# Tuning a Nanobody Against 8-oxo-dGTP Diphosphatase

The target is 8-oxo-dGTP diphosphatase from Planctomycetia.

Target sequence: MTPAEIAIAVVEHKGHFLVGERAAGAPLAGHREFPGGKVRSDESPALAAERECWEETGIRVRAQRELLVVEHDYPHGAVRLRFFKCQLASDDPPCAPFQWIERRQLATLRFPEANRAILNMLAADEHS

Starting nanobody, numbered sequentially along its chain: EVQLVESGGGLVQAGGSLRLSCVASGIISSNFAYAWYRQPPGNERDWVATISDSSTLLADSVKGRFTVSRDNAKNTLYLQMNSLEPEDTATYYCWDVNRNIWGQGTLVTVSS

Predicted complex (target, then binder):
């Protein structure tokens, strides 16, 4: 059995990233998150990132390329996290709790441990 | 000071093979993840492969042609590239995911 696949939309616009907050009552409540969710059996991970972004945030995007793929171990099993660079496809404002967060502010926010690698990458991009 | 140094790049004809090395100045930790990226001329840096203590992951574009490995005794990561195509032309970088350290890159040019 393969690990569950999670597709994550990393949406950057003018130096800001689309970031939300996990709801009260959810695991890791109060932690920040990128839009994303489980890949369905009949869709590509790229399409899942686009779909999840729209469903959760109201923002339409197009997935451009994979930024990072890692596996993360949870007590219930491993998941494969696929992070896609996404470009805005519309001017719609994001739905709460999602908002645009400046690149440098990402380091000040609390994210789940599974996001450490992507956050490291996004911080390094400031200097390349 | 921890550094990563890539080597093994060069000019190769399409269909050929190269093995890239990434030598760490410090000890490679079995608990850490390491990755290979490539940046084609005039383009953004693309993910190629991730290696951890439990798995290896490869981009769809290189599956079946590339493999990734490590030799902890030599503090070295490898990227074996077979059946090379002109679209594989890029500067290849290794990345220590946990320490957030990038190498300086090694150029691979694949001629038709």
């Amino acid at each position: 059995m393969t690990p569950a696949e999670i597709a994550i939309a990393v949406v950057e616009h003018k130096g800001h990233f689309l970031v939300g907050e996990r709801a009260a009552g959810a695991p890791l409540a109060g932690h920040r998150e990128f839009p994303g969710g489980k890949v369905r059996s009949d869709e590509s991970p790229a399409l899942a990132a686009e779909r999840e972004c729209w469903e959760e945030t109201g923002i339409r995007v197009r997935a451009q390329r994979e930024l990072l793929v890692v596996e993360h171990d949870y007590p219930h099993g491993a998941v494969r996290l696929r992070f896609f660079k996404c470009q805005l496809a519309s001017d719609d404002p994001p739905c709460a709790p999602f908002q645009w967060i400046e690149r440098r502010q990402l380091a000040t926010l609390r994210f789940p441990e599974a996001n450490r690698a992507i956050l490291n990458m996004l911080a390094a991009d400031e200097h390349s | 000071e921890v550094q990563l140094v890539e080597s093994g790049g060069g000019l190769v004809q399409a269909g050929g093979s190269l093995r890239l090395s990434c030598v760490a100045s410090g000890i490679i930790s079995s608990n850490f993840a390491y990755a290979w990226y490539r940046q084609p001329p005039g383009n953004e840096r693309d993910w190629v492969a991730t290696i951890s203590d439990s798995s290896t992951l490869l981009a769809d574009s290189v599956k079946g042609r590339f493999t990734v490995s490590r030799d902890n005794a030599k503090n070295t990561l490898y990227l074996q590239m077979n059946s090379l195509e002109p679209e594989d032309t890029a500067t290849y970088y290794c990345w220590d995911v946990n320490r957030n350290i990038w190498g300086q890159g090694t150029l691979v040019t694949v001629s038709s």

All structures and outcomes here are computed predictions, with no binding measurements behind them.

## 1. N100H

Can histidine stand in for asparagine in the nanobody's CDR3?

Prediction: N100H is far inferior by the score, so the starting design remains the reference, the best so far. N100 rests against target N120 and hydrogen-bonds to its backbone. With histidine, no reliable binding pose emerges, perhaps because the ring fits poorly.

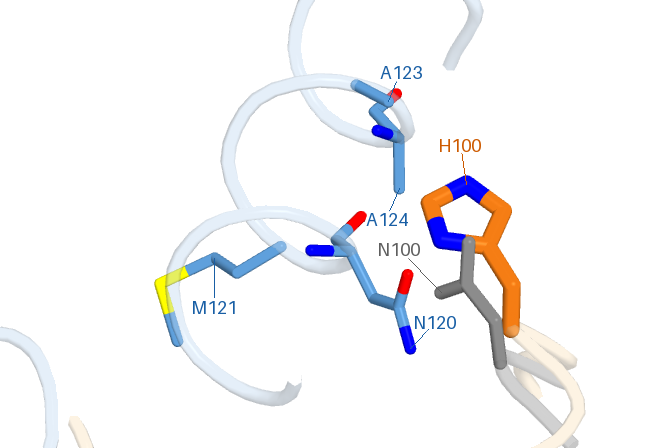
N100H near target N120, M121, A123 and A124, with the old side chain gray, the new one orange and target residues blue. Dashes in these pictures mark polar contacts in a single prediction; the description keeps to bonds found in a majority of the models.

## 2. V97I+N98S

What happens when one CDR3 side chain grows and its neighbor shrinks?

Prediction: With V97I+N98S the modelled interaction gets stronger, and this design becomes the reference. Like valine, I97 contacts target A117 and hydrogen-bonds through its backbone to target N120, which position 98 still only grazes. These unchanged contacts do not explain the gain, and neither mutation can be credited alone.

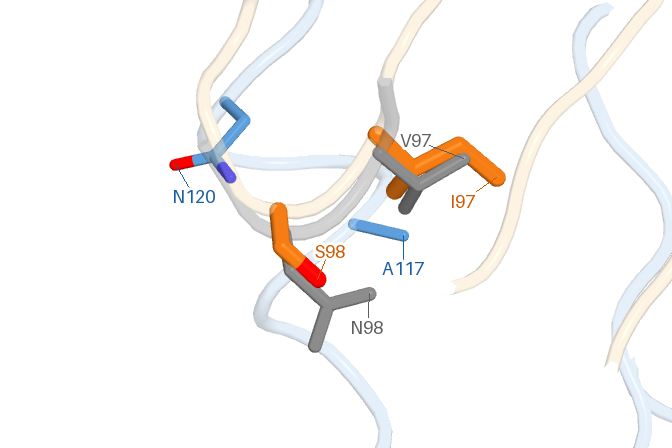
V97I+N98S beside target A117 and N120.

## 3. T50M

How does methionine fare in place of this CDR2 threonine?

Prediction: T50M is expected to be very harmful. T50 hydrogen-bonds to the backbone of V69, in a target strand. Methionine is longer and has no hydroxyl, which may be why the nanobody cannot be placed with confidence.

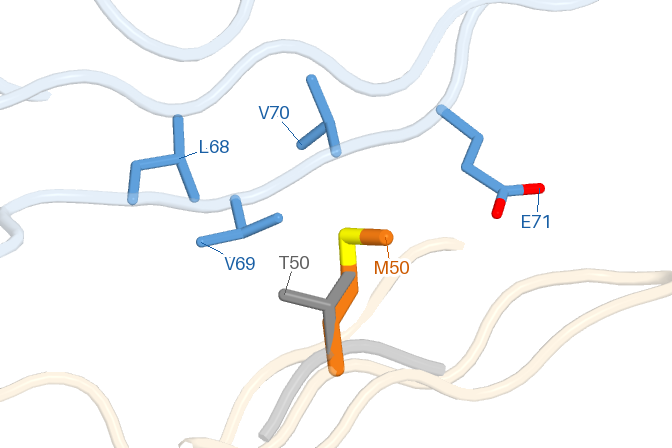
T50M laid onto the earlier pose, with target L68, V69, V70 and E71.

## 4. S98T+N100L

What does a more hydrophobic CDR3 do?

Prediction: S98T+N100L is predicted to diminish binding sharply. T98 brushes target R116 and A117 as well as N120, while L100 still lies against target N120 but loses the hydrogen bond. The pose shifts: despite new contacts along the target strand, framework Y37 lets go of target L67 and M121. Either mutation could be responsible.

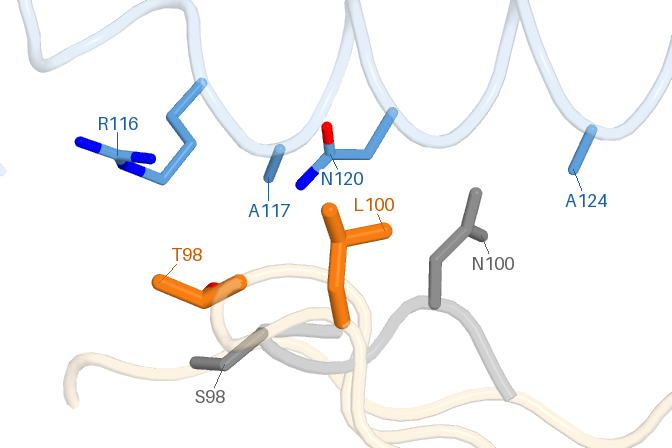
S98T+N100L with target R116, A117, N120 and A124.

## 5. W95L

Can leucine do the job of the CDR3 tryptophan?

Prediction: The modelled interaction gets much weaker with W95L. W95 lies against N120 and M121 on the target helix, and the leucine design has no convincing pose. Leucine probably covers too little of that surface.

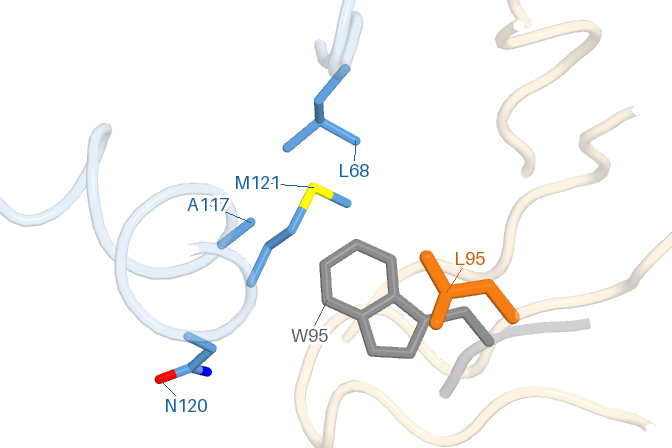
W95L among target L68, A117, N120 and M121.

## 6. I97Q

What if position 97 carries a polar amide?

Prediction: I97Q is computed to be strongly deleterious. Isoleucine offers a nonpolar surface to the methyl group of target A117. Glutamine yields no dependable complex, plausibly because burying an amide without a partner is costly.

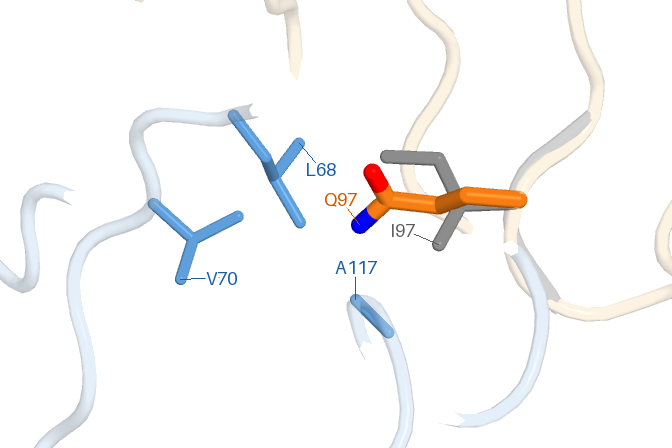
I97Q laid onto the earlier pose, with target L68, V70 and A117.

## 7. T50V+I97Y

How do valine in CDR2 and tyrosine in CDR3 work together?

Prediction: By the score, T50V+I97Y is far inferior, and its pose is uncertain. Valine keeps threonine's shape but has no hydroxyl for the backbone of target V69. Tyrosine puts a large ring where isoleucine meets target A117. The two effects cannot be separated.

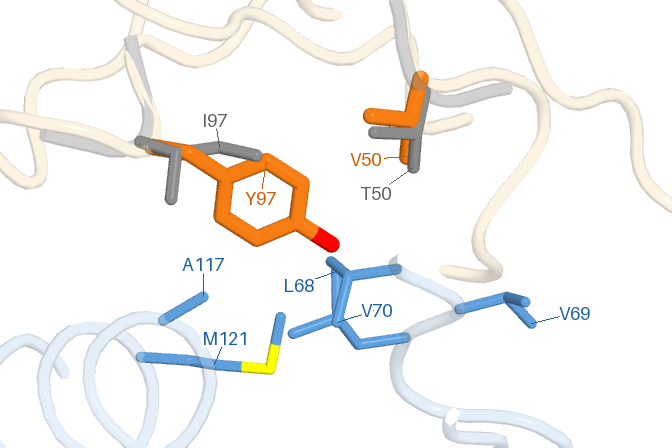
T50V+I97Y laid onto the earlier pose, with target L68, V69, V70, A117 and M121.

## 8. N100Q

Does it matter if the amide at position 100 reaches one carbon farther?

Prediction: N100Q is predicted to be highly harmful. No trustworthy pose remains to show whether the contact with target N120 survives. Alongside the histidine result, this suggests that asparagine's compact size matters.

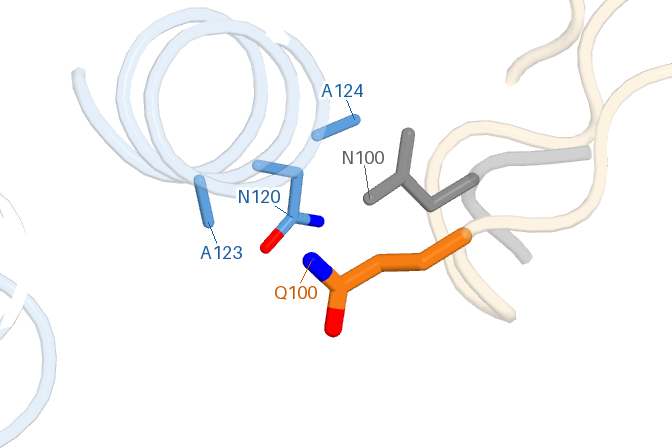
N100Q near target N120, A123 and A124.

## 9. S52T

What does one extra methyl group do in CDR2?

Prediction: S52T is superior by the score and joins the reference. Neither serine nor threonine touches the target consistently here, so the contacts leave the improvement unexplained.

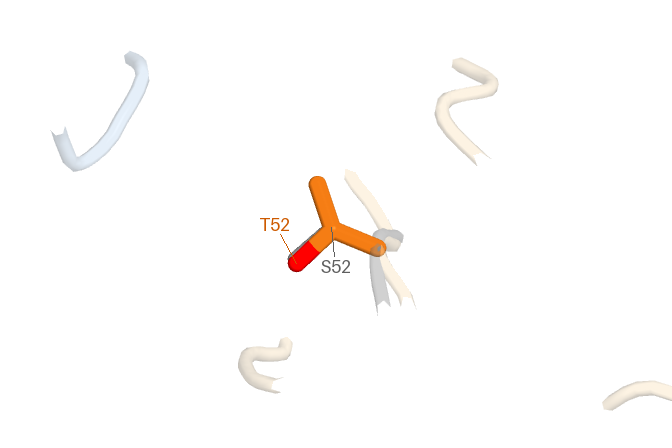
S52T, with no target residue close enough to be drawn.

## 10. T50E

Does a charged side chain suit position 50?

Prediction: T50E greatly weakens the modelled interaction. The nanobody finds no well-defined pose. Glutamate, like methionine, lacks the short hydroxyl-bearing side chain that seems to suit the backbone of target V69.

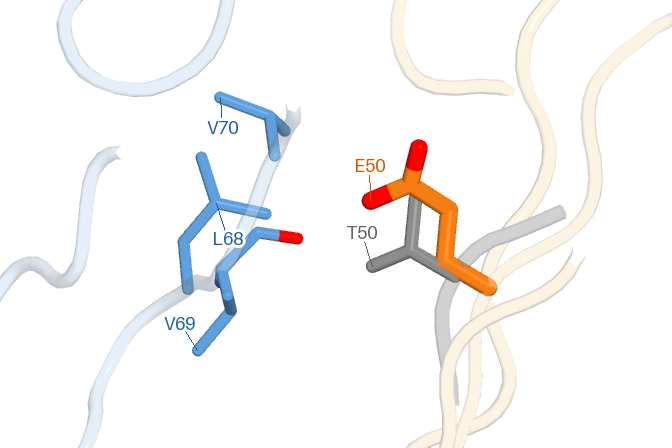
T50E laid onto the earlier pose, with target L68, V69 and V70.

## 11. I97N

How does a shorter amide than glutamine fare at position 97?

Prediction: I97N is expected to diminish binding severely. Where isoleucine contacts target A117, asparagine gives no reliable pose. Amides of both lengths fare badly, pointing to a need for nonpolar contact.

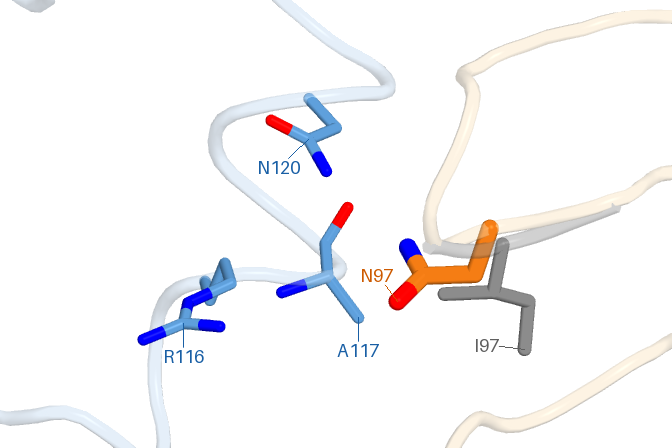
I97N beside target R116, A117 and N120.

## 12. S55R

What comes of adding a positive charge to CDR2?

Prediction: S55R is inferior by the score. Serine only skims target E71, whereas arginine presses against it and forms salt bridges with target E71 and D73. However, nanobody W47 loses contact with target E66, and nanobody L57 with target R80. Those losses may outweigh the new charge pairs.

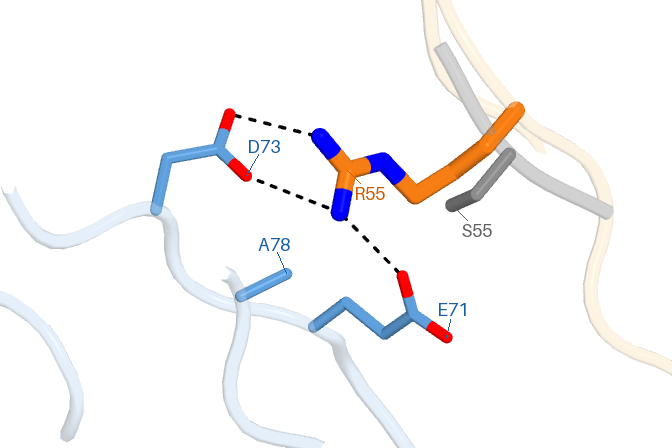
S55R with target E71, D73 and A78.

## 13. L57F

What if this CDR2 leucine becomes aromatic?

Prediction: L57F is predicted to boost binding and is carried forward. F57 keeps leucine's contacts with target V69, E71 and R80, though not V70. In the framework, D46 gains a salt bridge to target R65 and W47 gains contact with target L67, while E44 nears the like-charged target D125.

Hydrogen bonds are lost from nanobody R45 to target R65, and from nanobody I97 and N100 to target N120. The flat ring may seat the nanobody on the strands well enough to compensate.

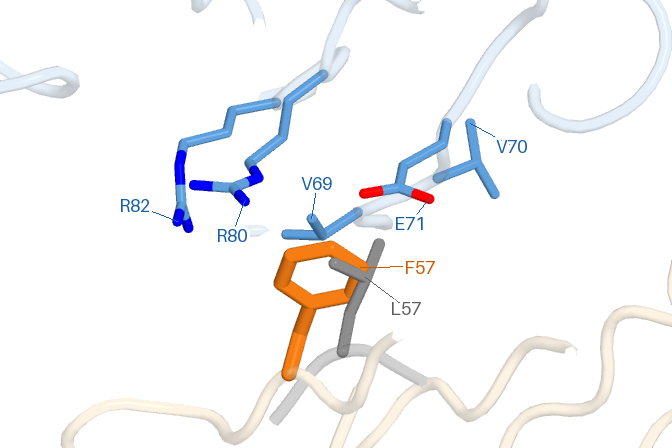
L57F with target V69, V70, E71, R80 and R82.

## 14. T52K

How does lysine at position 52 fare near the target's acidic residues?

Prediction: T52K makes the modelled interaction much weaker. Threonine lightly touches target E71. Lysine forms a salt bridge with target D73, but nanobody S55 loses its hydrogen bond to target E71. As with S55R, a long cationic side chain may disturb more than it adds.

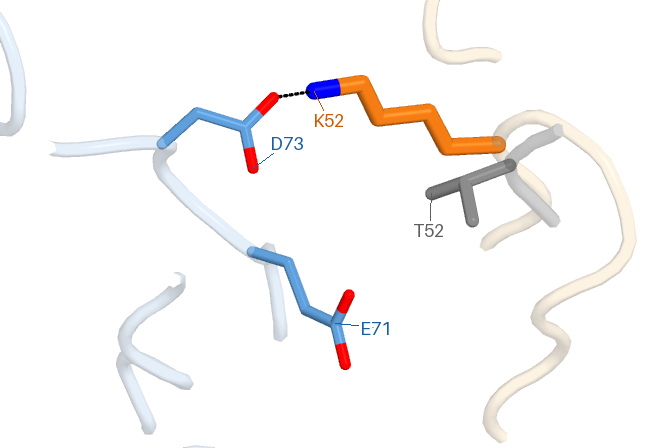
T52K beside target E71 and D73.

## 15. W95F

Is a smaller aromatic ring enough at position 95?

Prediction: W95F is computed to be severely deleterious. In the reference, W95 spans target A117, N120 and M121. Phenylalanine, like leucine, gives no credible pose, suggesting that the helix needs tryptophan's broad double ring.

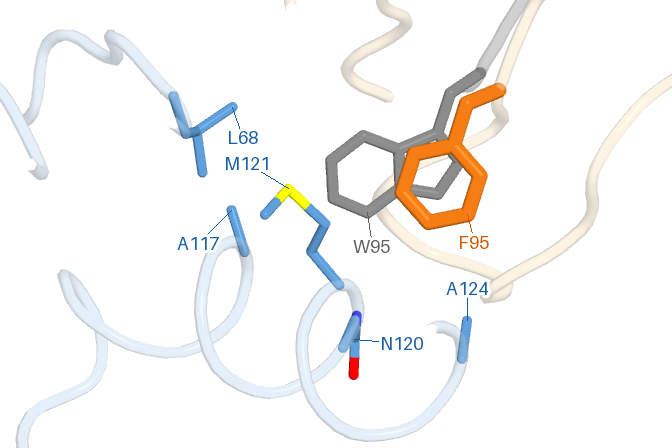
W95F among target L68, A117, N120, M121 and A124.

## 16. F57N

What happens when a small polar side chain replaces the ring at position 57?

Prediction: F57N is predicted to be harmful. Asparagine still touches target V69 and E71 and adds hydrogen bonds to target E71 and R80, but no longer packs against R80. Such bonds compete with water and may be worth less than the ring's broad contact.

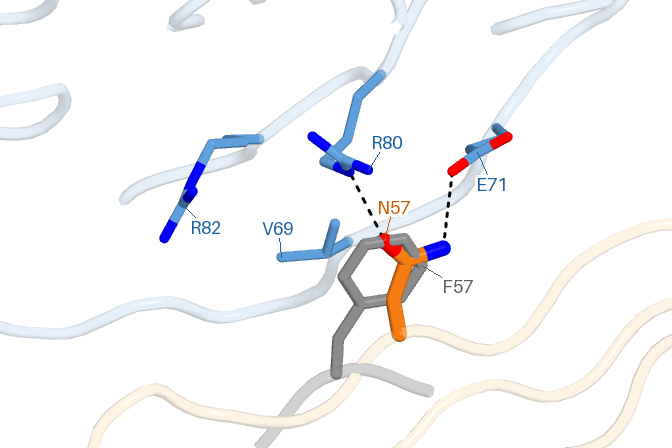
F57N with target V69, E71, R80 and R82.

## 17. A33Q

What does a longer, polar side chain do in CDR1?

Prediction: A33Q is expected to be beneficial, and it enters the reference. Alanine makes no lasting contact, whereas glutamine reaches target E71 and hydrogen-bonds to its backbone. Nanobody T52 now also rests against that glutamate and hydrogen-bonds to it. These gains apparently outweigh having nanobody D53 close to the same negative charge.

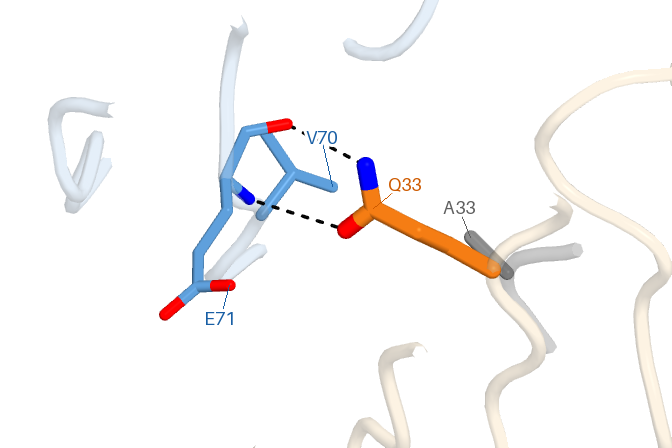
A33Q beside target V70 and E71.

## What this target wants from a binder

The best design is A33Q+S52T+L57F+V97I+N98S. It is far superior to the start by the score, and its interface is predicted with confidence.

Final sequence: EVQLVESGGGLVQAGGSLRLSCVASGIISSNFQYAWYRQPPGNERDWVATITDSSTFLADSVKGRFTVSRDNAKNTLYLQMNSLEPEDTATYYCWDISRNIWGQGTLVTVSS

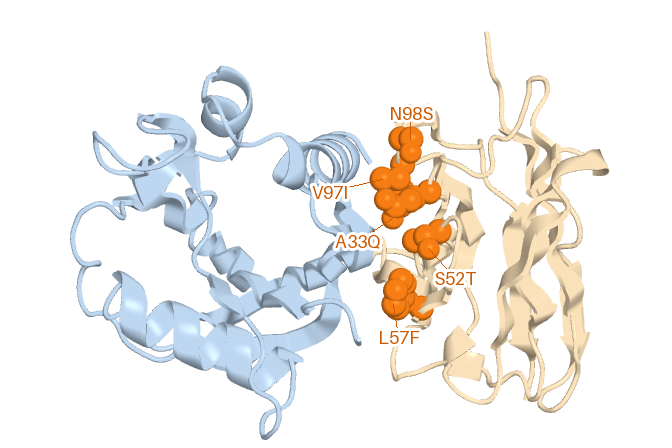
The final complex, with the target pale blue, the nanobody pale orange and side chains that differ from the start as orange spheres.

Along the target's strands, the predictions favor neutral polar side chains placed for hydrogen bonding: nanobody T50 to the backbone of target V69, and nanobody Q33 and T52 to target E71. Beside them, position 57 does best with an aromatic ring across target V69, E71 and R80.

On the helix side, they favor tryptophan at nanobody position 95 and compact asparagine at 100. Position 97 appears to need a branched nonpolar side chain, and its isoleucine ends up against target V70.

The framework also carries part of the modelled interface, although no mutation tests it. Its Y37 and W47 meet the target strand around L67, its E44 and D46 pair with target R65, and its W102 touches target A124.

The predictions argue against smaller side chains at nanobody position 95, amides at 97 or 57, and larger replacements at 50 or 100. They also disfavor long positive side chains at 52 and 55, even though these form new salt bridges.